Designing a nanobody against ribosome-binding factor A

The target is ribosome-binding factor A from Chloroflexus aurantiacus, a bacterial protein that helps the small ribosomal subunit mature.

Target sequence: MAKHRLQQVADTMQRVLGDVIQKELKDPRVGFATVTGVEVSADLQHAKVRISVMGSPEEREAAMAALQRARGFLRKRVAEEMSYMRFVPELHLIQDTSLDYTMHMDEVFRAIQHERLVNPPKLDDEQ

Starting binder, a 113-residue nanobody: EVQLVESGGGVVQPGGSLRLSCVASRIILKNEPVAWYRQTPGNQRDWLATINQWGNTAYADSVKGRFTVSRDNAKNTVYLQMNSLRPEDTALYYCRVRSSTYWGQGTLVTVSS

The predicted pose of the binder on its target:
Amino acid sequence: MAKHRLQQVADTMQRVLGDVIQKELKDPRVGFATVTGVEVSADLQHAKVRISVMGSPEEREAAMAALQRARGFLRKRVAEEMSYMRFVPELHLIQDTSLDYTMHMDEVFRAIQHERLVNPPKLDDEQ
Amino acid sequence: EVQLVESGGGVVQPGGSLRLSCVASRIILKNEPVAWYRQTPGNQRDWLATINQWGNTAYADSVKGRFTVSRDNAKNTVYLQMNSLRPEDTALYYCRVRSSTYWGQGTLVTVSS
């Protein structure tokens, strides 16, 4: 398959999977999951689906487990939207950790809030 | 830009109740999954509960049965009802929406004996 055609398949799958996750999967644990990339094998038998989950490690683990359980449904929805393809790839859902950089800002906010908890502002009328 | 405002925190005795509110500006919450978190000094932010746009909910084991997340789409507000509060529930509480990477200031809950 030409490189251009593989990229078109991957882009379409990313849009379809993103929409299905946001609009059709009713498990609350997947609500903060985002499809960040899709790579399709040259033989069209396998698709690597990169998923970023915003939240705590517990949330990320729960979201990935829920998505793995929904993998058959996700593949079915891809097949329906891409009916022109004779064969729909097996989906391999992989957690994307490339967005961990943004968690540095969360650590800064935690440090500020920690100071507020242990050293609350002193007011004239209180304590 | 999207801003989240948490409110309803305060000081309560063990066994007491509080209801926290999460209001977002510049987005309509009815289309958003919303999650609640809390943070204590020196620890990572812990997930507590999520309510999605269809009203389905999930809870962390530590709060299941005591906390209830709900939404009022007419008021563009999501609530966290916290019952049977314990001293270990003392924390800064935050909400989050899918469409924003921004954390608000949080609302402080203190459960003192």

The site centers on the target's helix and loop residues from Gln22 to Phe32, together with Met54, Glu58 and Glu59. The nanobody meets them with its three binding loops, CDR1 to CDR3, and its framework, which initially also reaches target Asp106, Arg110, His114 and Val118. Numbering is sequential along each chain and follows no antibody scheme. All replacements are in the binder.

Every structure and outcome here is a computed prediction, untested by experiment.

Problem 1. Is a mutant with Ile28 to Ser, Gln53 to Ile and Trp54 to Asp a predicted improvement or regression from the starting design? Solution. A large regression, with no reliable binding pose. In CDR2, Gln53 originally hydrogen-bonds to the backbone of target Gln22, and Trp54 rests against target Lys23, Leu25 and Lys26. Isoleucine's side chain cannot hydrogen-bond and aspartate lacks the broad ring, so either loss could matter. Ile28 in CDR1 has no stable contact to lose.

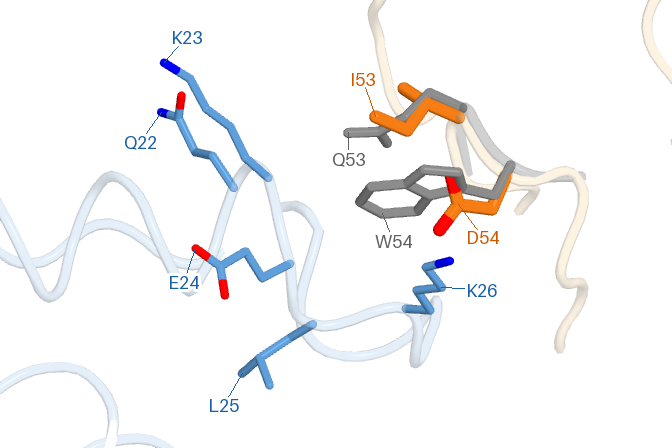
Trp54 to Asp and Gln53 to Ile, overlaid on the earlier pose near target Gln22 to Lys26, with old side chains gray, new ones orange and target residues blue. In every panel, a dashed line is a polar contact in that particular model; the text follows the consensus of the predictions, so the two can differ.

Problem 2. Are Pro33 to Val, Arg96 to Tyr and Arg98 to Tyr expected to increase affinity? Solution. No; a large decrease is expected, and the binder cannot be placed with confidence. Pro33 in CDR1 normally lies against target Gly31 and Phe32. In CDR3, Arg96 meets target Met54, and Arg98 meets target Gln22 and Phe32. Rigid rings may fit poorly where flexible arginines lie, but the three effects cannot be separated.

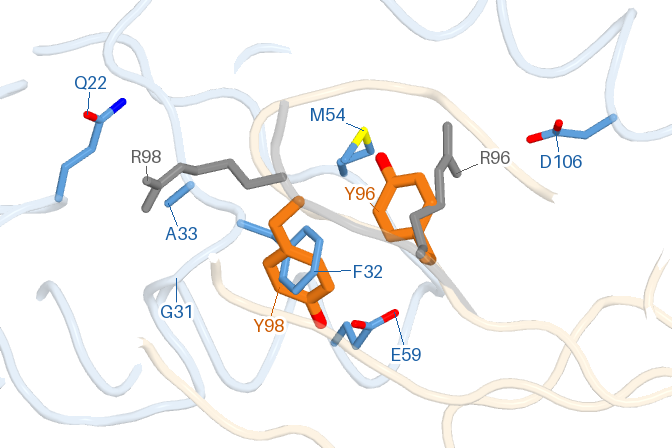
Arg98 to Tyr and Arg96 to Tyr, overlaid on the earlier pose near target Gln22, Phe32 and Met54.

Problem 3. Going by predicted binding, would I regret ordering Asn52 to Ile? Solution. Probably; modelled binding gets worse. Asn52 in CDR2 hydrogen-bonds to the backbone of target Lys26 and leans on target Pro28. Isoleucine touches both but loses the bond, the pose shifts, and binder Trp54 leaves target Leu25. Nonpolar contact seems a poor substitute for that bond.

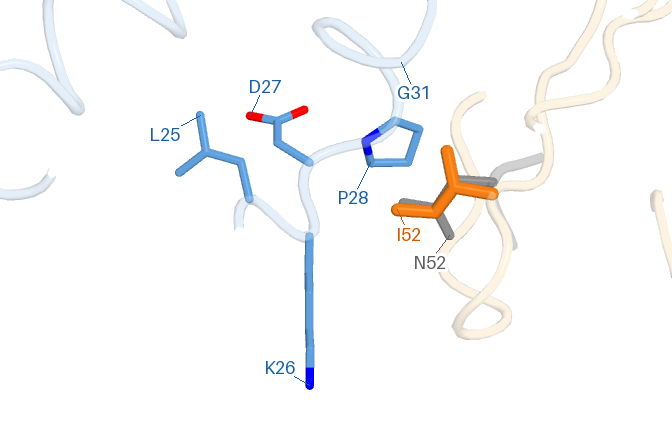
Asn52 to Ile beside target Leu25, Lys26 and Pro28.

Problem 4. Is Arg96 to Pro a predicted improvement or regression from the best design so far? Solution. A large regression. Arginine lies against target Met54, whereas the mutant has no dependable pose. Proline removes the long side chain and constrains the backbone, which may distort the base of CDR3.

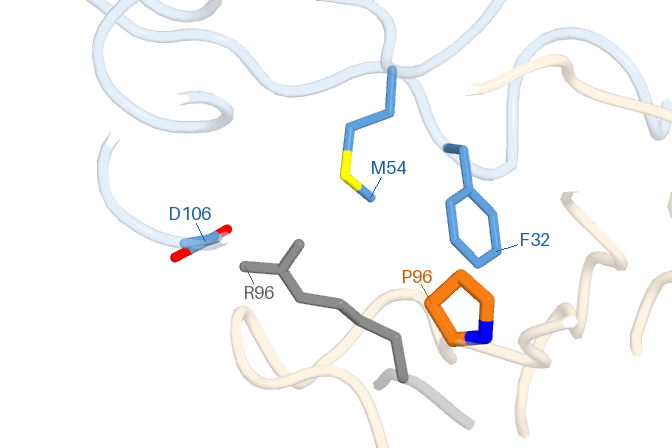
Arg96 to Pro with target Phe32, Met54 and Asp106.

Problem 5. Is Thr57 to Phe expected to increase affinity? Solution. No; little change is expected, and the replacement is not kept. Both side chains at this CDR2 position only graze target Pro28, so the ring apparently adds little. Elsewhere, binder Asp61 gains a backbone hydrogen bond to target Glu58, but their negative charges come close, perhaps cancelling the benefit.

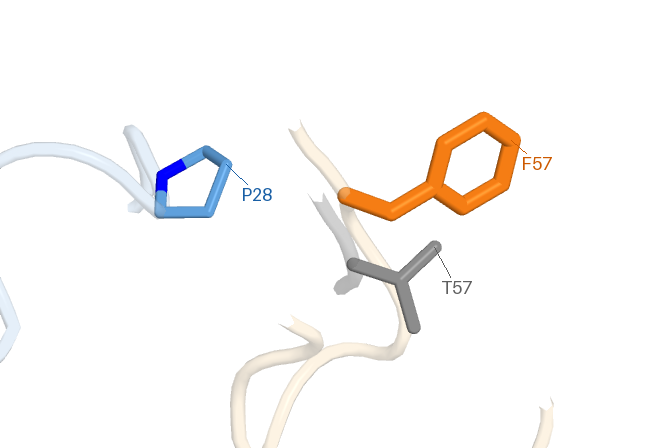
Thr57 to Phe beside target Pro28.

Problem 6. Would I regret ordering Asn52 to Ser, Ala58 to Leu and Ser100 to Ala? Solution. Probably; predicted binding gets far worse, and no clear pose emerges. Serine may be too short for Asn52's bond to target Lys26, and leucine may crowd target Pro28 and Arg29, where Ala58 of CDR2 sits. Ser100 in CDR3 has no consistent contact, making it a less obvious suspect.

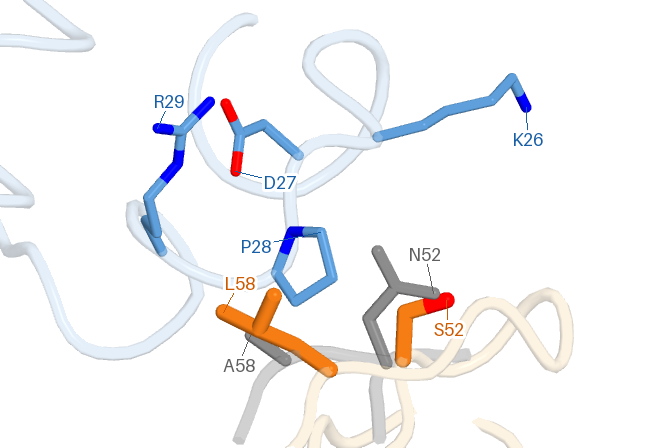
Ala58 to Leu and Asn52 to Ser near target Lys26 to Arg29.

Problem 7. Do Ala35 to Phe, Thr57 to Phe and Val97 to Asn improve or worsen modelled binding? Solution. They worsen it greatly, leaving the pose uncertain. Ala35 in CDR1 sits against target Phe32, where a second ring may not fit, while Val97 in CDR3 only brushes that residue. Phe57 alone is neutral, which points toward the other replacements or their combination.

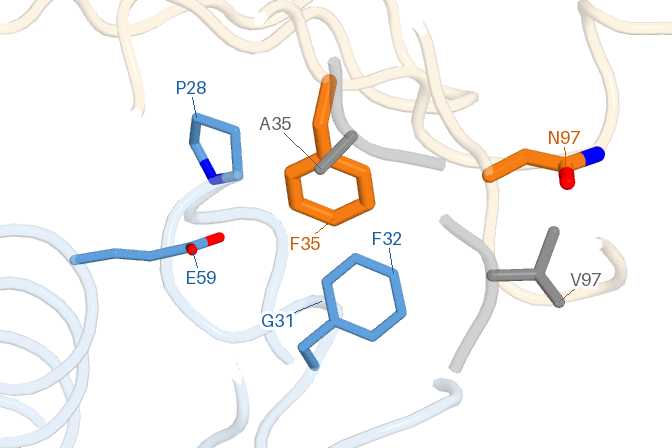
Ala35 to Phe and Val97 to Asn near target Gly31 and Phe32.

Problem 8. Are Gln53 to Pro, Trp54 to Glu and Thr101 to Asp expected to raise affinity? Solution. No; a large drop is expected, without a reliable pose. The mutant removes the amide that bonds to target Gln22 and the ring that covers target Lys23, Leu25 and Lys26. Thr101 in CDR3 merely skims target Met54. Again, a mutant with an acid at position 54 fares badly despite the nearby lysines, though neither mutant isolates that change.

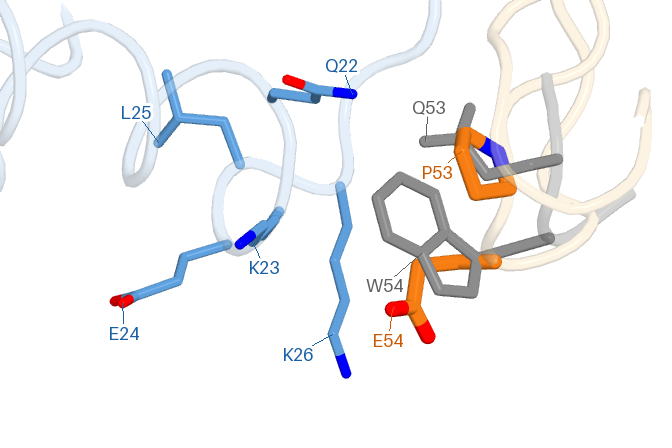
Trp54 to Glu and Gln53 to Pro beside target Gln22 to Lys26.

Problem 9. Is Val97 to Ser something I'd regret ordering? Solution. No, it improves predicted binding, and this mutant becomes the best design so far. Serine is smaller and more polar than valine, yet both make only glancing contact with target Phe32. These contacts do not explain the gain; an effect on the shape of CDR3 is possible.

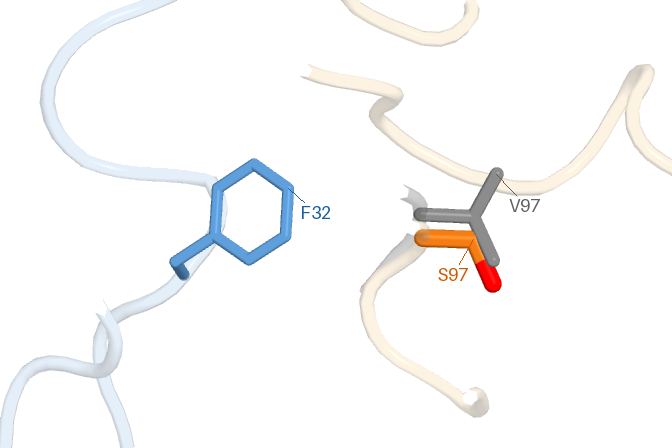
Val97 to Ser beside target Phe32.

Problem 10. Is Arg96 to Lys a predicted improvement or regression from the design carrying Ser97? Solution. A large regression. Lysine keeps the positive charge and the contact with target Met54, but the pose moves and framework Trp47 loses target Glu58. Charge alone seems insufficient, and arginine's reach or flat tip may help position the binder.

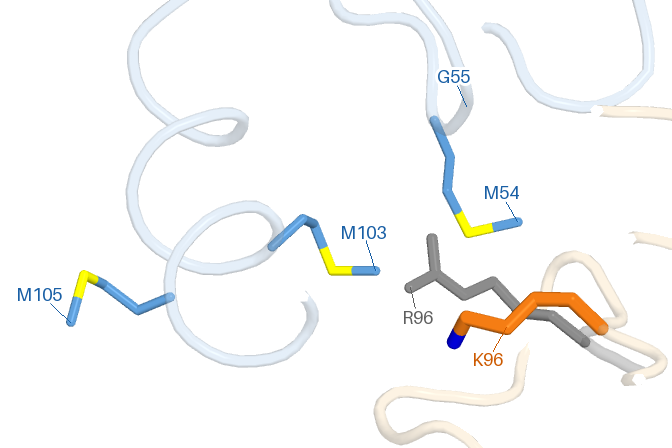
Arg96 to Lys near target Met54 and Gly55.

Problem 11. Are Thr50 to Ile, Ser97 to His and Thr101 to Asp expected to increase affinity? Solution. No; a large decrease is expected. In CDR2, Ile50 presses on target Pro28 and Phe32, which threonine only brushes. His97 still just grazes target Phe32, and position 101 has no stable contact before or after. The binder shifts, however, parting framework Tyr37 from its packing against target Glu59, and Trp47 from target Glu58. Those losses may outweigh the added hydrophobic contact.

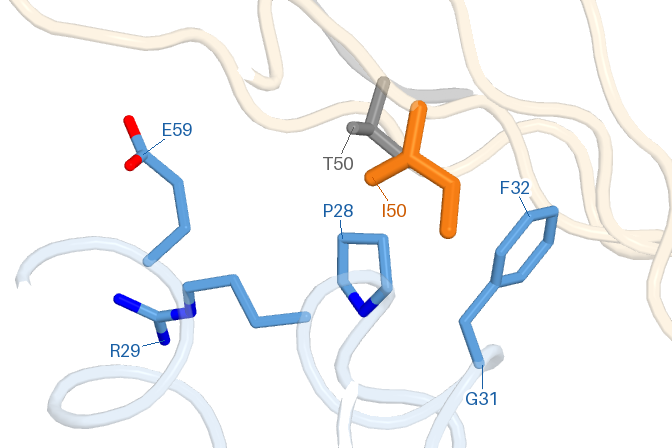
Thr50 to Ile among target Pro28, Phe32 and Glu59.

Problem 12. Would I regret ordering Thr50 to Val, Asn52 to Ser and Ala58 to Ile? Solution. Probably; computed binding is far worse, with no trustworthy pose. All three original CDR2 residues lie by target Pro28. As in mutant 6, serine displaces the asparagine that bonds to target Lys26, a plausible shared cause that is not tested alone.

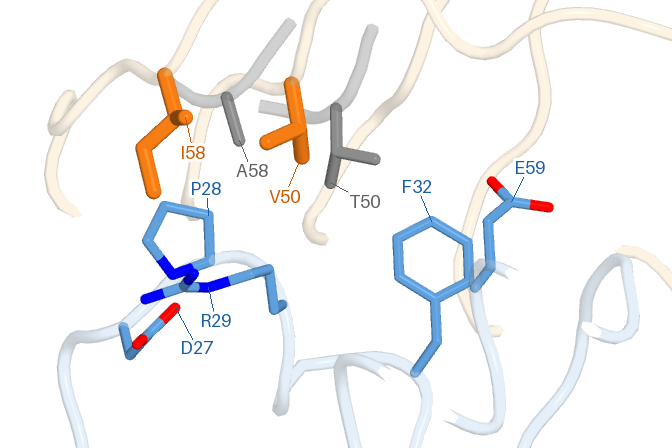
Ala58 to Ile and Thr50 to Val near target Pro28, Arg29 and Phe32.

Problem 13. Do Pro33 to Ile, Arg98 to Leu and Tyr102 to Phe improve or worsen predicted binding? Solution. They worsen it greatly, and the pose is unresolved. In the best design so far, Arg98 hydrogen-bonds to the backbone of target Gly31, which leucine's side chain cannot do. Isoleucine may also spoil Pro33's fit against target Gly31 and Phe32. Tyr102 in CDR3 hardly reaches target Met105.

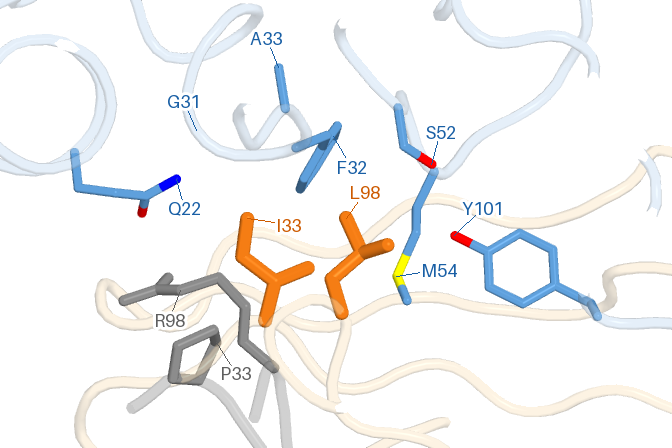
Arg98 to Leu and Pro33 to Ile near target Gln22, Gly31 and Phe32.

Problem 14. Is Tyr102 to Pro expected to increase affinity? Solution. No; about the same affinity is expected, so tyrosine stays. Proline gives up a faint contact with target Met105 and forms no lasting new one. Tolerance of so drastic a replacement suggests that this side chain contributes little.

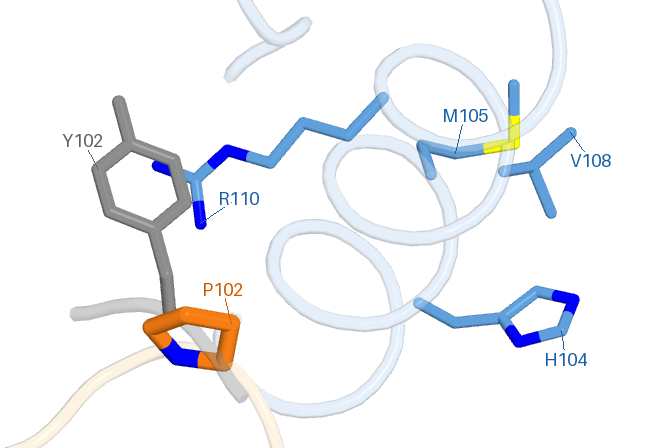
Tyr102 to Pro with target Met105 and Arg110.

Problem 15. Is Ser97 to Arg something I'd regret ordering? Solution. Probably; predicted binding gets worse. Despite its length, arginine only skims target Phe32, as serine does. The pose shifts, giving binder Asp61 a backbone hydrogen bond to target Glu58 while drawing their like charges together. Position 97 may prefer a small residue for reasons other than direct contact.

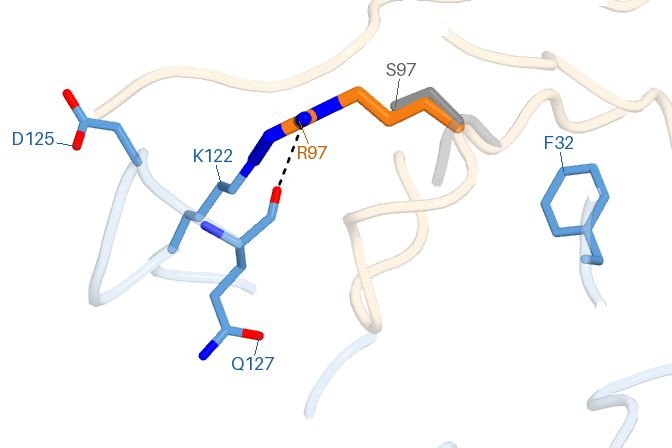
Ser97 to Arg near target Phe32 and Asp125, with the old binder overlaid on the new pose.

Problem 16. Are Arg96 to Ser, Thr101 to Ser and Tyr102 to Lys a predicted improvement or regression? Solution. A regression. Arginine's packing against target Met54 dwindles to light touches on target Met54 and Phe32, and neither Ser101 nor Lys102 holds a contact. In the altered pose, binder Arg98 gains a hydrogen bond to the backbone of target Ala33, but binder Trp47 loses target Glu58. Losing Arg96 is the likeliest cause, given mutants 4 and 10.

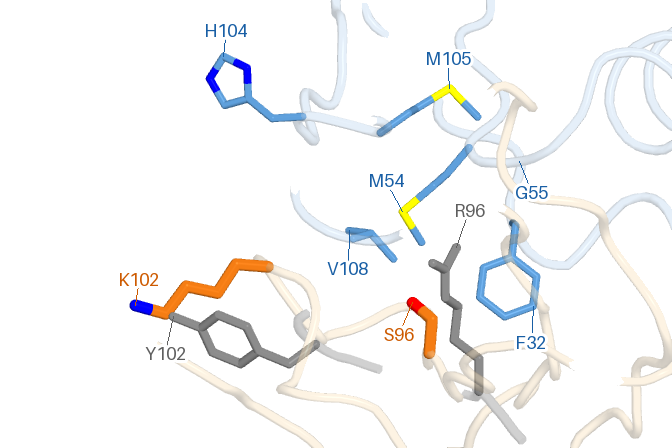
Arg96 to Ser and Tyr102 to Lys near target Phe32, Met54 and Met105.

Problem 17. Is Asn56 to Asp expected to increase affinity? Solution. No; a decrease is expected. This CDR2 residue stays against target Pro28 but loses its hydrogen bond to the backbone of target Lys26, probably because aspartate lacks the amide's donor group. The binder moves, and new framework contacts, Leu92 with target His114 and Trp103 with target Arg110, apparently fail to compensate.

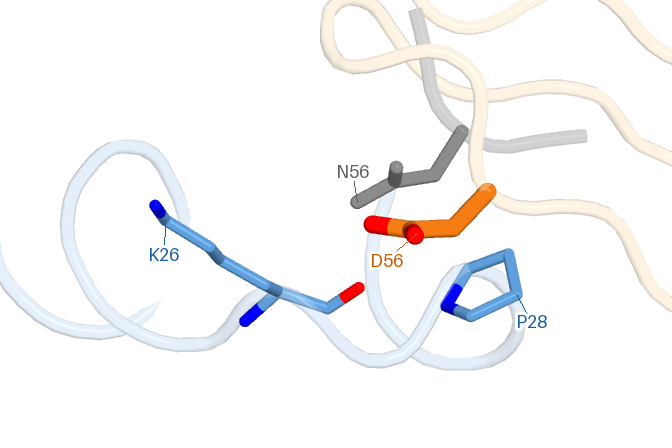
Asn56 to Asp beside target Lys26 and Pro28.

Problem 18. Would I regret ordering Val34 to Ile, Ala58 to Val and Tyr102 to Phe? Solution. No, predicted binding improves, and all three are kept. The pose adjusts, and Val58 rests against target Pro28 and Arg29, whereas alanine in the preceding best design meets only Pro28. Position 34 in CDR1 still just brushes target Phe32, and position 102 trades a faint contact with target Met105 for one with target Arg110. Valine's modest extra bulk may explain the gain, but no mutant isolates it.

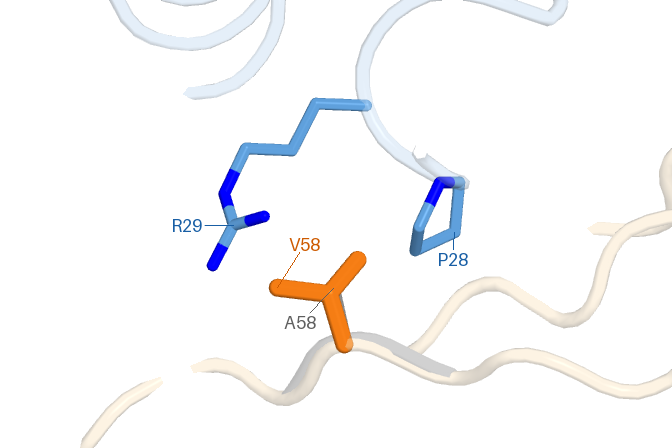
Ala58 to Val beside target Pro28 and Arg29, with the old binder overlaid on the new pose.

The best design overall is mutant 18, carrying Val34 to Ile, Ala58 to Val, Val97 to Ser and Tyr102 to Phe. It is predicted to bind far better than the start, with a confidently modelled interface.

Final sequence: EVQLVESGGGVVQPGGSLRLSCVASRIILKNEPIAWYRQTPGNQRDWLATINQWGNTVYADSVKGRFTVSRDNAKNTVYLQMNSLRPEDTALYYCRSRSSTFWGQGTLVTVSS

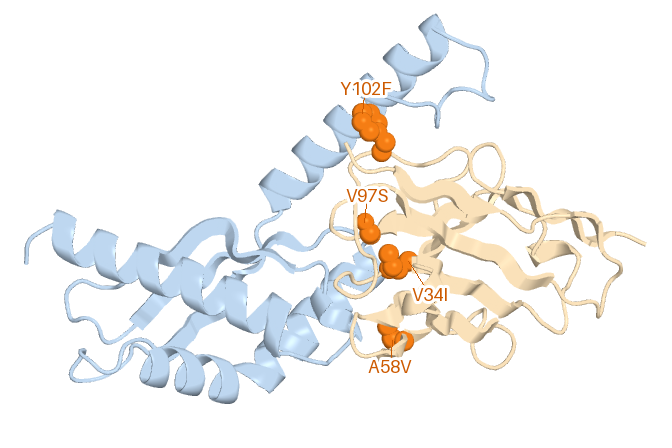
The final complex, with the target pale blue, the binder pale orange and side chains that differ from the start as orange spheres.

The predictions favor a binder that hydrogen-bonds to this target's backbone: Asn52 and Asn56 to target Lys26, Gln53 to target Gln22, and Arg98 to target Gly31. Around these bonds they favor a broad ring at binder position 54 over target Lys23, Leu25 and Lys26, compact Pro33 and Ala35 against target Phe32, and arginine specifically at position 96 against target Met54. Framework Tyr37 and Trp47 complete the interface at target Glu58 and Glu59. Among these positions, the evidence is most direct for 52, 56 and 96, each replaced alone.

The predicted gains come with modest changes: serine at position 97, and valine at 58 alongside Ile34 and Phe102. The predictions argue against removing the CDR2 amides, replacing Arg96 even with lysine, placing a bulky residue at 97, or adding contacts at the cost of the framework's packing against the two target glutamates.